Designing a minibinder against a Clostridium ParB/Sulfiredoxin domain

The target was a ParB/Sulfiredoxin domain-containing protein from Clostridium sp.

Target sequence: MYKIHIINFYEENMELIKAFTPNNIFHITIKDIQPSQFFVDIDKVKAIESFIKSEEDIIIPLTKINDSFVSLDGHTRLYYAVGKGYSKVKGYLTESGDYLEGFVKEARKRKIYSPYDLKLISHEEYKVKWDKFCDDFFSERE

Starting binder: MSPDIIVAMIRILDVGREYGLTPAQIDEAADHAFDRLAAKYGLKDLEEFSGAQLSDLVRHVERHAERRR

In silico complex, binder last:
């Protein structure tokens, strides 16, 4: 099987990627977003601070489960947005993977109902708690 | 290129930036995740992945990135 280098693929399609704006980008109230994760790594927050200059830079991939919007990724960005006092972010709808229902169920079990509930923890704690959760989750389901 | 693939690429870049990965590290993580899932699904290239399979790909890229830290 030939390997596909994703970075080379982006480079060859950079203008398409830059010109592609999902026609479904919309503003969403942060409190109406159901997270699919529970922890935020403080080192990841530091990493994104150099890239996020305004609330317009925060664009979250979402999916809809029943009548709720669920964040697929960007929980560090959501935590950062809450900390900056933003009330809204941008989002777009995209298809979820098979993992999502299990992730959301665990988040809700942990009382994580909006980005305001996300828990900032140290990098070492993140590796123990989040990485182990993911490893256990995917090992059991593979 | 389908819109689903473009979205997956954007999400992979977002993961890489959050983990502080170099472009080469992002590429390696994405290739690893692709090889694993393509074999699992019996598929040969990215264009054959469904939207759900592409979302699984992004999740596996993050898994690989976290293991590298």
């Amino acid at each position: 099987m030939y390997k596909i280098h994703i970075i080379n693929f982006y480079e060859e399609n950079m203008e398409l990627i830059k010109a592609f704006t999902p026609n479904n980008i919309f503003h969403i109230t942060i409190k109406d977003i159901q997270p699919s994760q529970f922890f935020v790594d403080i080192d990841k927050v530091k990493a994104i601070e150099s890239f996020i200059k305004s609330e317009e830079d925060i664009i979250i991939p979402l999916t809809k489960i029943n009548d709720s919007f669920v964040s697929l990724d960007g929980h560090t960005r959501l935590y950062y947005a809450v900390g900056k006092g933003y009330s809204k972010v941008k989002g777009y709808l995209t298809e979820s993977g098979d993992y999502l229902e299990g992730f959301v169920k665990e988040a809700r079990k942990r009382k994580i109902y909006s980005p305001y509930d996300l828990k900032l923890i140290s990098h070492e704690e993140y590796k123990v708690k989040w990485d182990k959760f993911c490893d256990d989750f995917f090992s059991e389901r593979e | 290129m389908s819109p689903d693939i473009i979205v997956a690429m954007i999400r992979i870049l977002d993961v890489g930036r959050e983990y502080g990965l170099t472009p080469a590290q992002i590429d390696e993580a994405a290739d690893h995740a692709f090889d694993r899932l393509a074999a699992k699904y019996g598929l040969k290239d990215l264009e054959e992945f469904s939207g759900a399979q592409l979302s699984d790909l992004v999740r596996h890229v993050e898994r690989h990135a976290e293991r590298r830290r």

All structures and effects below come from computational prediction, so real binding may differ.

1. The first mutant was A30I, in the binder's second helix, where Ala30 rested against target Ile6. The change was predicted to be tolerated, and the starting design remained the current lead. Isoleucine only grazed Ile6, so the larger side chain apparently added no useful hydrophobic contact.

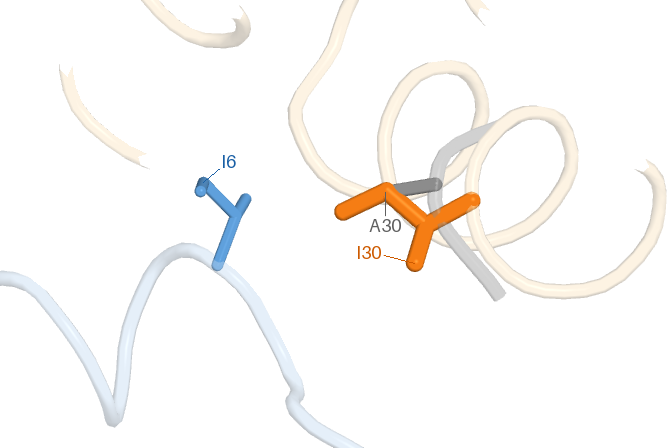
A30I beside target Ile6, with the old side chain gray, the new one orange and target residues blue. Here and below, any dashes link polar atoms that lie close in one sampled model; the text follows the consensus of the predictions, so the two can differ.

2. A8K/R11K/R63N spanned the first and third helices. Binder Ala8 had no regular partner, Arg11 lay against target Pro61 and Leu72 and paired with Asp73, and Arg63 met target Asp135 and Phe138. Predicted affinity decreased sharply. No reliable bound structure emerged, so the cause was unclear, although lysine and asparagine may have lacked the reach of the arginines.

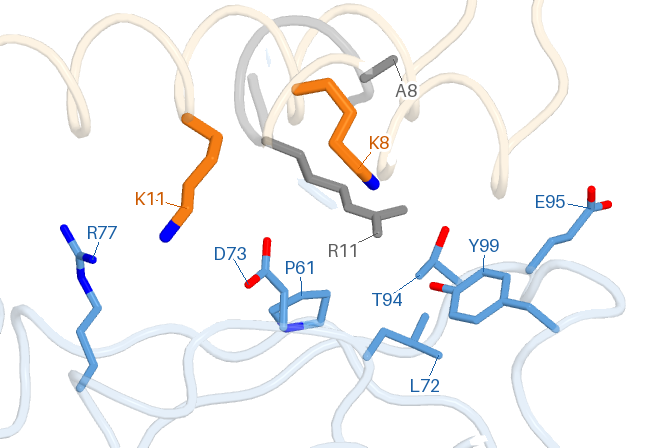
R11K and A8K, with target residues including Pro61, Leu72 and Asp73.

3. In D31P/V58R/E62K, binder Asp31 had hydrogen-bonded to target His5, Val58 had brushed target Asp73, and Glu62 had formed a salt bridge with target Lys44. The combination was predicted to be very damaging. Its placement was too uncertain to read contacts from. Proline can disrupt a helix, and Lys62 might have repelled Lys44, but neither effect was isolated.

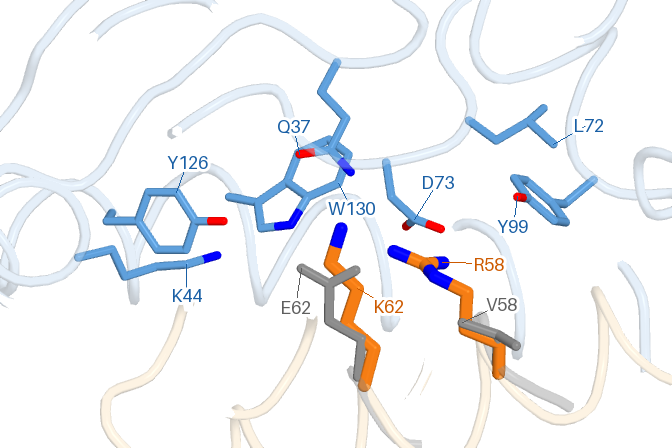
E62K and V58R overlaid on the earlier design's pose, with target residues including Lys44 and Asp73.

4. Next came D14H/E18W/R59A. Binder Asp14 and Glu18 both paired with target Arg77, and Glu18 also with Lys44. Binder Arg59 lay against target Tyr99, Phe103 and Phe138 and hydrogen-bonded to the Leu72 backbone. These changes were predicted to diminish binding greatly. The model could not settle on a binding mode. Alanine probably left the aromatic patch uncovered, though the other changes may also have contributed.

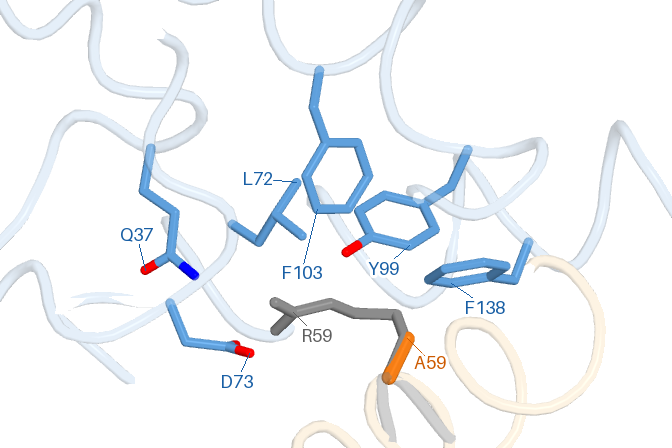
R59A overlaid on the earlier design's pose, with target residues including Tyr99, Phe103 and Phe138.

5. R17K/E18I/D31S altered binder Arg17, which leaned on target Phe51, along with Glu18 and Asp31, the partners of target Lys44, Arg77 and His5. A large decrease in predicted affinity followed. With no trustworthy complex to inspect, the loss could not be traced to a particular change.

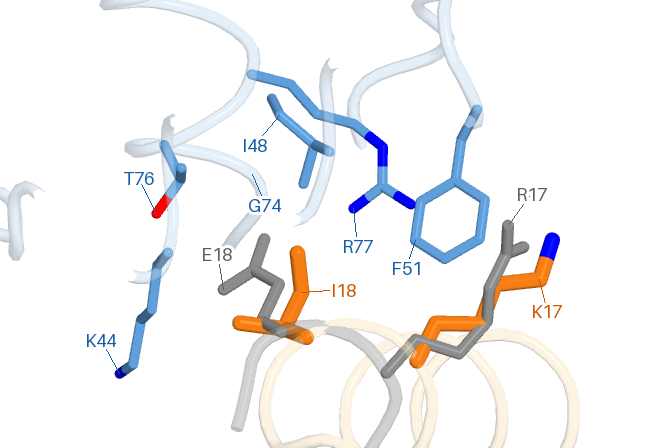
E18I and R17K, with target residues including Lys44, Phe51 and Arg77.

6. In D27E/E62R, binder Asp27 had hydrogen-bonded to target His5 and the backbone of Ile6 and Ile7, while Glu62 had paired with target Lys44. This mutant was predicted to be damaging. The longer Glu27 kept the Ile7 backbone bond but lost those to His5 and Ile6. Arg62 found target Asp73, yet also put a positive charge beside Lys44. Either the poorer hydrogen bonding or the repulsion could have been responsible.

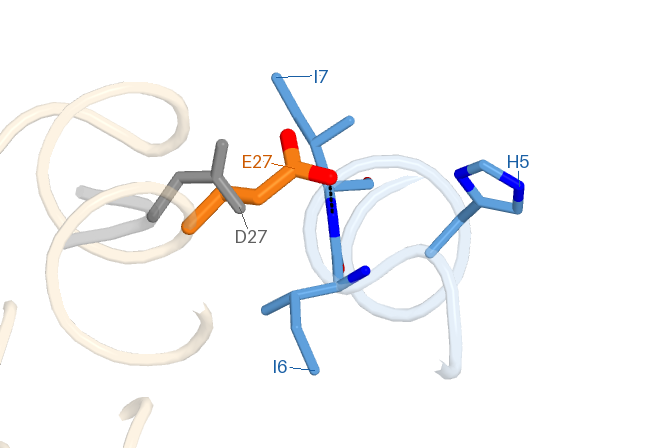
D27E with target His5, Ile6 and Ile7.

7. Y19N/E66D shortened two binder side chains. Tyr19, in the first helix, had touched target Lys44, and Glu66, in the third, had contacted target Tyr126 and Lys127. Predicted affinity increased, making this the current lead. Asn19 stayed against Lys44 and Asp66 formed a salt bridge with it, while binder Glu18 gave up its own bridge to that lysine and touched target Ile48. The new arrangement around Lys44 plausibly helped, though the credit could not be divided.

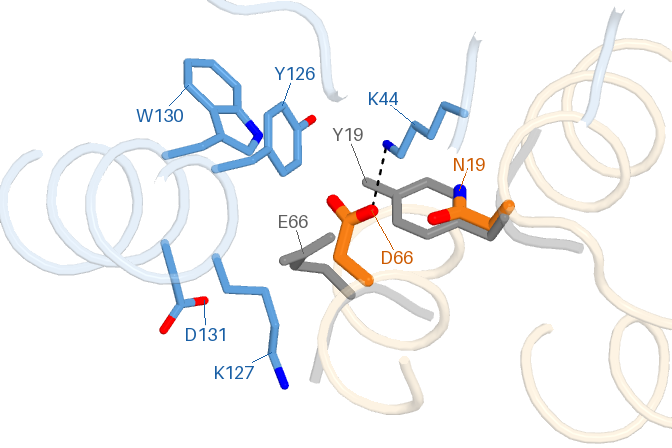
E66D and Y19N, with target residues including Lys44, Tyr126 and Lys127.

8. D56N removed a charge from the third helix. Binder Asp56 had no lasting contact in the current lead, though in the starting design it had bonded to the backbone of target Asp98, close to that residue's negative charge. The change was predicted to boost binding and was carried forward. Asn56 restored the backbone hydrogen bond, and binder His60 and Arg63 met target Phe138. A neutral amide could presumably make this bond without being repelled by Asp98.

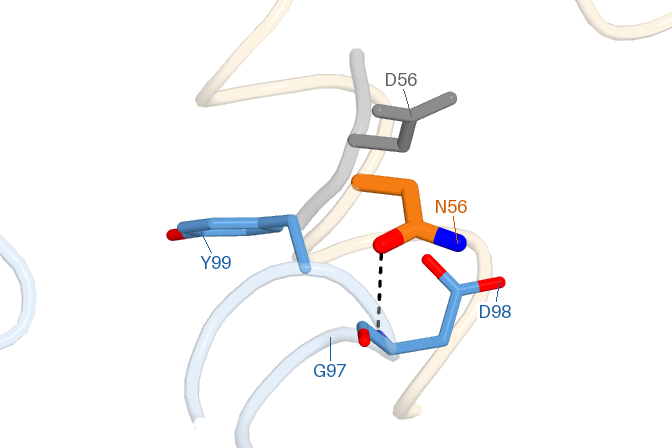
D56N with target Gly97, Asp98 and Tyr99.

9. I5T put a small polar residue in place of binder Ile5, which had touched target Phe9. Predicted affinity stayed about level, and the change was not kept. Thr5 had no consistent partner, suggesting that this hydrophobic contact near the start of the first helix mattered little.

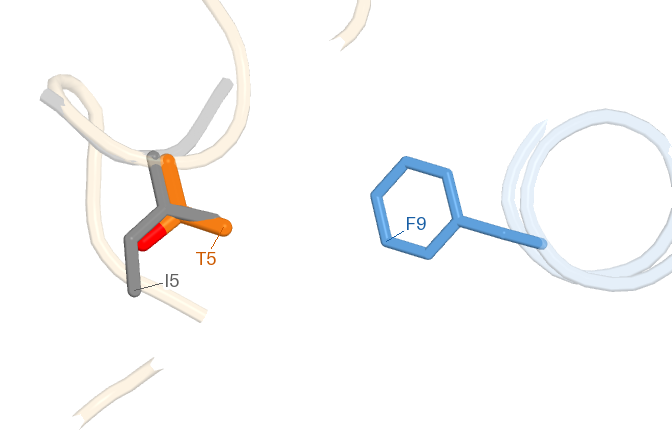
I5T with target Phe9.

10. I6L/D31N/R59F changed every helix. In the current lead, binder Ile6 touched target Phe20, Asp31 touched target Ile7, and Arg59 lay against target Tyr99, Phe103 and Phe138. The combination was predicted to be advantageous and became the current lead. Leu6 reached target Phe9 and Leu16 as well as Phe20. Asn31 contacted target Lys3 and Ile4, hydrogen-bonding to the Ile4 backbone. Phe59 kept arginine's aromatic neighbors, which a nonpolar ring may have suited better than a charge. Any of these could have contributed.

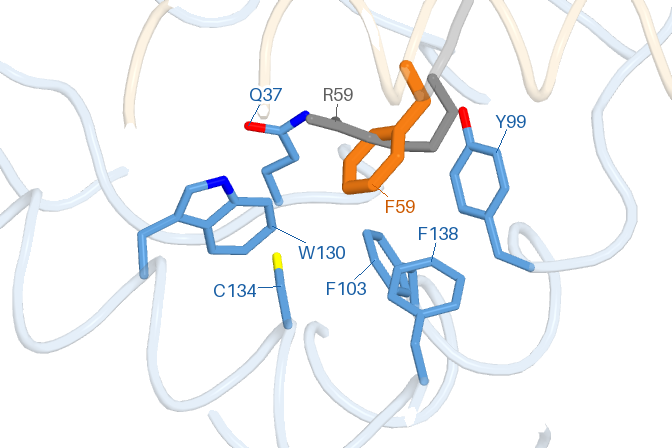
R59F, with target residues including Tyr99, Phe103 and Phe138.

11. In E18L/N56I/R63K, binder Glu18 had contacted target Ile48, Thr76 and Arg77, Asn56 had bonded to the target Asp98 backbone, and Arg63 had met target Cys134 and Asp135. Predicted affinity fell steeply. Leu18 still touched Ile48 and Arg77 but had no salt bridge, Ile56 lay against target Gly97 and Tyr99 without the hydrogen bond, and Lys63 switched from Asp135 to Asp131. Losing the amide at 56 was a reasonable suspect, given its earlier benefit, but was not tested alone.

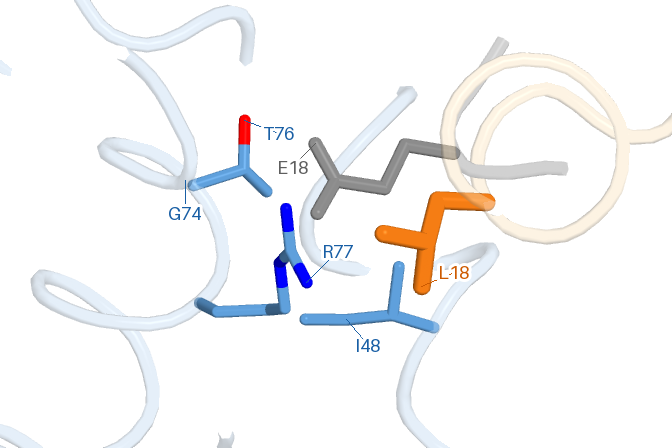
E18L with target Ile48, Gly74, Thr76 and Arg77.

12. A30R/K40T lay in the second helix, where binder Ala30 now touched target Ile4 and Lys40 only skimmed target Glu142. The pair was predicted to be tolerated, leaving the current lead in place. Arg30 hydrogen-bonded to the target Ile6 backbone, Thr40 had no regular partner, and binder Leu6 lost contact with target Phe9 and Leu16. Gains and losses may have cancelled.

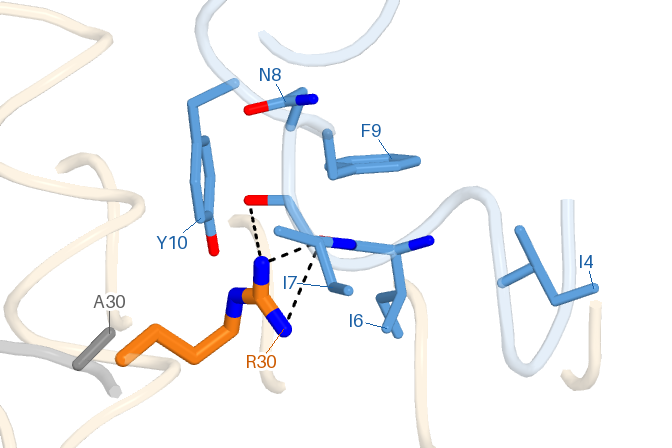
A30R, with target residues including Ile4, Ile6 and Ile7.

13. N19Y/F59R restored two starting residues. Binder Asn19 had hydrogen-bonded to target Lys44, and Phe59 had sat among target Tyr99, Phe103 and Phe138. The mutant was predicted to diminish binding severely. Tyr19 still bonded to Lys44 and Arg59 touched the same rings, so their partners alone did not explain the drop. At least one of Asn19 and Phe59 evidently mattered, perhaps because covering an aromatic patch with arginine carried a desolvation cost.

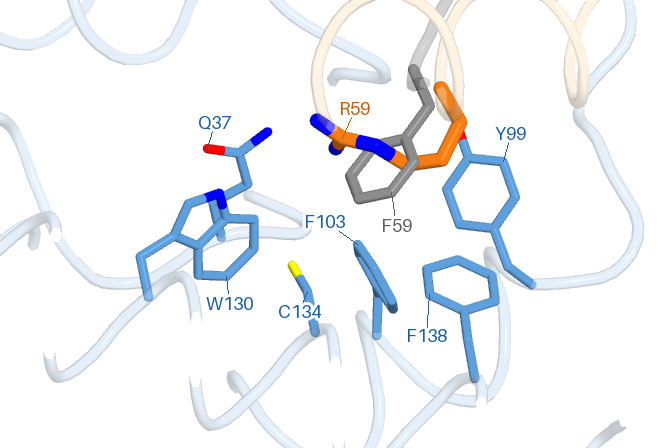
F59R, with target residues including Tyr99, Phe103 and Phe138.

14. V15I/F34L exchanged hydrophobic residues. Binder Val15 had rested on target Asp73, and Phe34 on target Tyr2 and Ile4. There was little change in predicted affinity, and neither change was adopted. Ile15 only grazed Asp73, while Leu34 kept Ile4 and lost Tyr2, as did binder Leu46. Contact with Tyr2 therefore seemed dispensable.

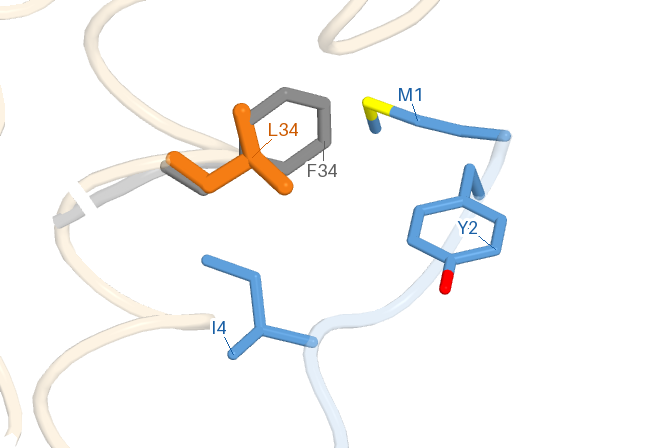
F34L with target Met1, Tyr2 and Ile4.

15. E18N/K40M revisited binder Glu18, with its contacts to target Ile48 and Thr76 and salt bridge to Arg77, and Lys40, at the fringe near target Glu142. The changes were predicted to be tolerated and were not carried forward. Asn18 merely touched Arg77, Met40 had no stable contact, and binder Asp14 also lost its bridge to Arg77. Charge pairing there looked optional, so its loss alone probably did not explain mutant 11.

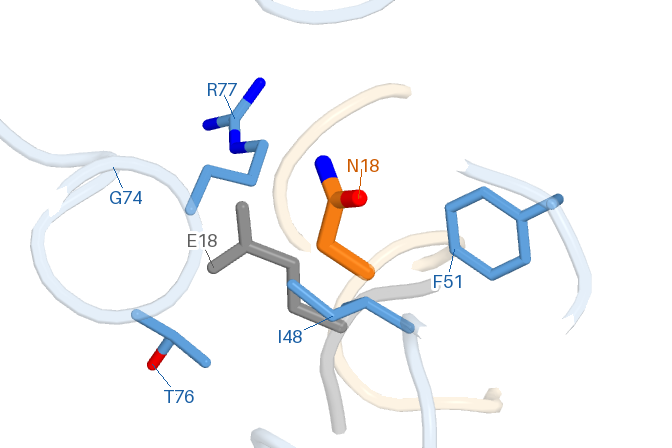
E18N, with target residues including Ile48, Thr76 and Arg77.

16. In M9A/R69K, binder Met9 had nestled against target Ile4, Ile6 and Phe9. The terminal Arg69 had paired with target Asp41 and touched His123, while lying near the like charge of Lys44. Predicted affinity was essentially unchanged, so the current lead stood. Only hydrogen bonds involving backbone appeared in their place, from Ala9 to target Tyr10 and from Lys69 to target Lys127. Neither original side chain seemed essential.

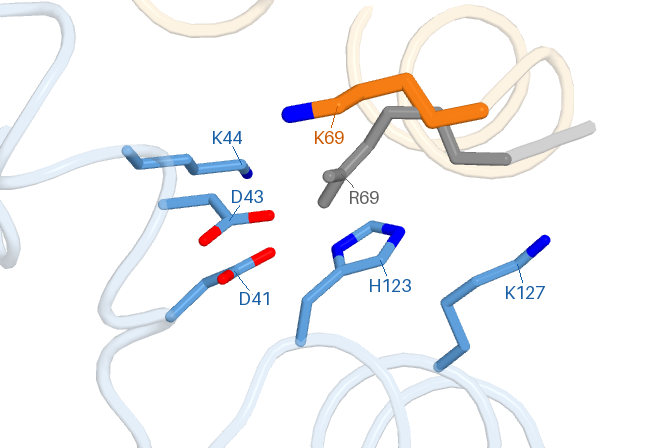
R69K, with target residues including Asp41, His123 and Lys127.

17. L13H/L46G/E62L replaced binder Leu13, which touched target Ile6 and Tyr10, loop residue Leu46, which touched target Tyr2, and Glu62, which paired with target Lys44. Together they were predicted to be tolerated, and the current lead was retained. His13 hydrogen-bonded to Tyr10 and reached target Ile17 and Lys18, whereas Gly46 and Leu62 had no steady partners. The histidine may have offset the losses, or binder Asp66 may have sufficed as a partner for Lys44.

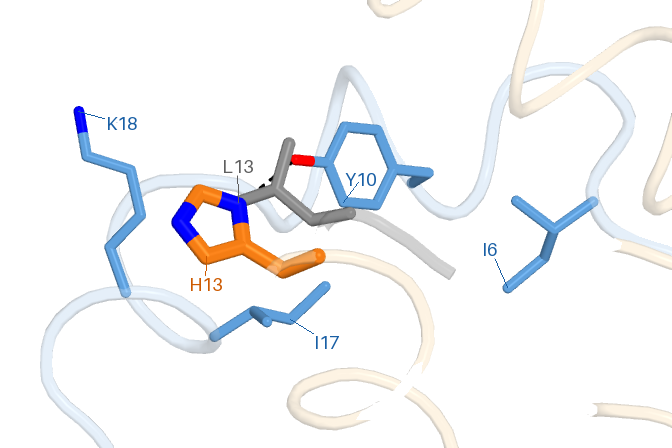
L13H with target Ile6, Tyr10, Ile17 and Lys18.

18. R11L/E47D changed binder Arg11, which lay along target Pro61 and Leu72 and formed a salt bridge with Asp73, and loop residue Glu47, which had only faint contact with target Tyr2. The pair was predicted to be highly damaging. Leu11 kept only Pro61, Asp47 made no regular contact, and binder Glu62 now sat near the like charge of Asp73. Arginine's loss was the likelier cause, since it had supplied both nonpolar contact and a countercharge. That would also fit mutant 2, though neither isolated position 11.

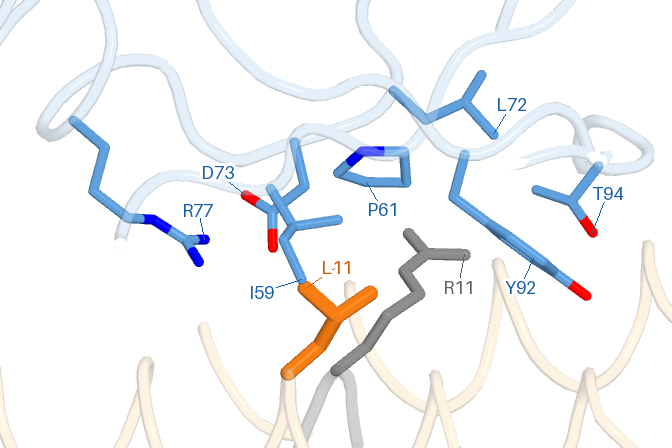
R11L, with target residues including Pro61, Leu72 and Asp73.

19. D14K reversed the charge of binder Asp14, a salt-bridge partner of target Arg77. The change was predicted to be roughly neutral and was not kept. Lys14 lay against Arg77 despite their like charges. A flexible lysine may have turned its charge toward solvent, and the result again suggested that this salt bridge contributed little.

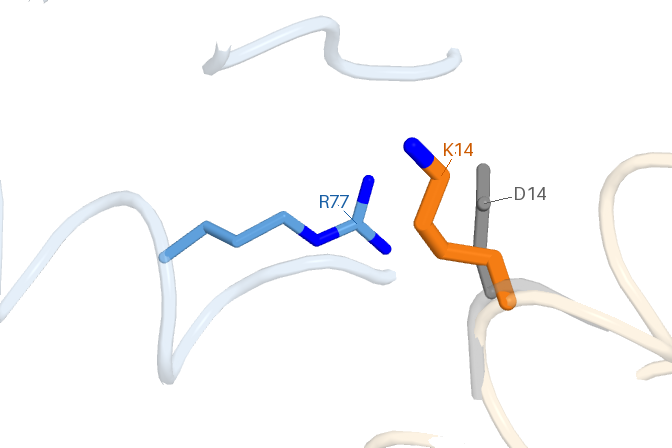
D14K with target Arg77.

The best design overall was mutant 10, which carried I6L/Y19N/D31N/D56N/R59F/E66D and had a confidently modelled interface. Its predicted affinity was far higher than that of the starting binder.

Final binder: MSPDILVAMIRILDVGRENGLTPAQIDEAANHAFDRLAAKYGLKDLEEFSGAQLSNLVFHVERHADRRR

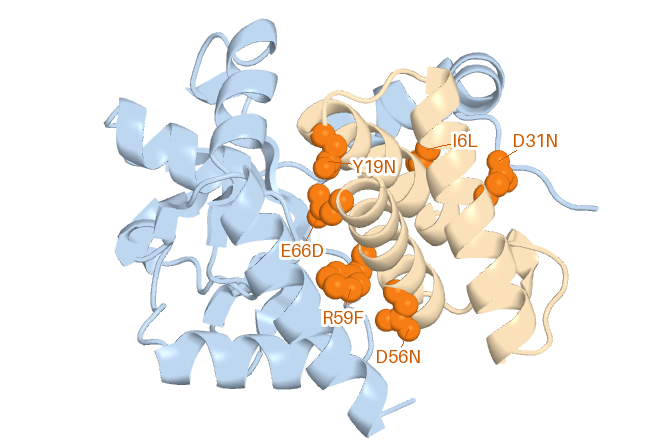
The final complex, with the target pale blue, the binder pale orange and side chains that differ from the start as orange spheres.

The predictions favored a binder that covered the target's hydrophobic patches, with Phe59 against target Tyr99, Phe103 and Phe138, and Leu6 against target Phe9, Leu16 and Phe20. They also favored the long, positive Arg11 across target Pro61, Leu72 and Asp73. Short polar side chains suited the rest: Asn19 and Asp66 at target Lys44, Asp27 and Asn31 along the target's N-terminal backbone, and Asn56 at the target Asp98 backbone. Only Asn56 showed its benefit as a single change, so the other preferences were inferred from combinations.

Binder positions 5, 9, 13, 14, 15, 30, 34, 40, 46 and 69 accepted the changes tried, and neither charge pairing with target Arg77 nor contact with target Tyr2 appeared necessary. The predictions argued for avoiding an acid at 56 beside target Asp98 and, less directly, a positive residue at 62 beside target Lys44, proline at 31, and the replacement of Arg11 or Phe59. Hydrophobic residues at 18 or 56 and substitutes for Arg63 also warranted caution, as they appeared only in mutants predicted to bind much more weakly.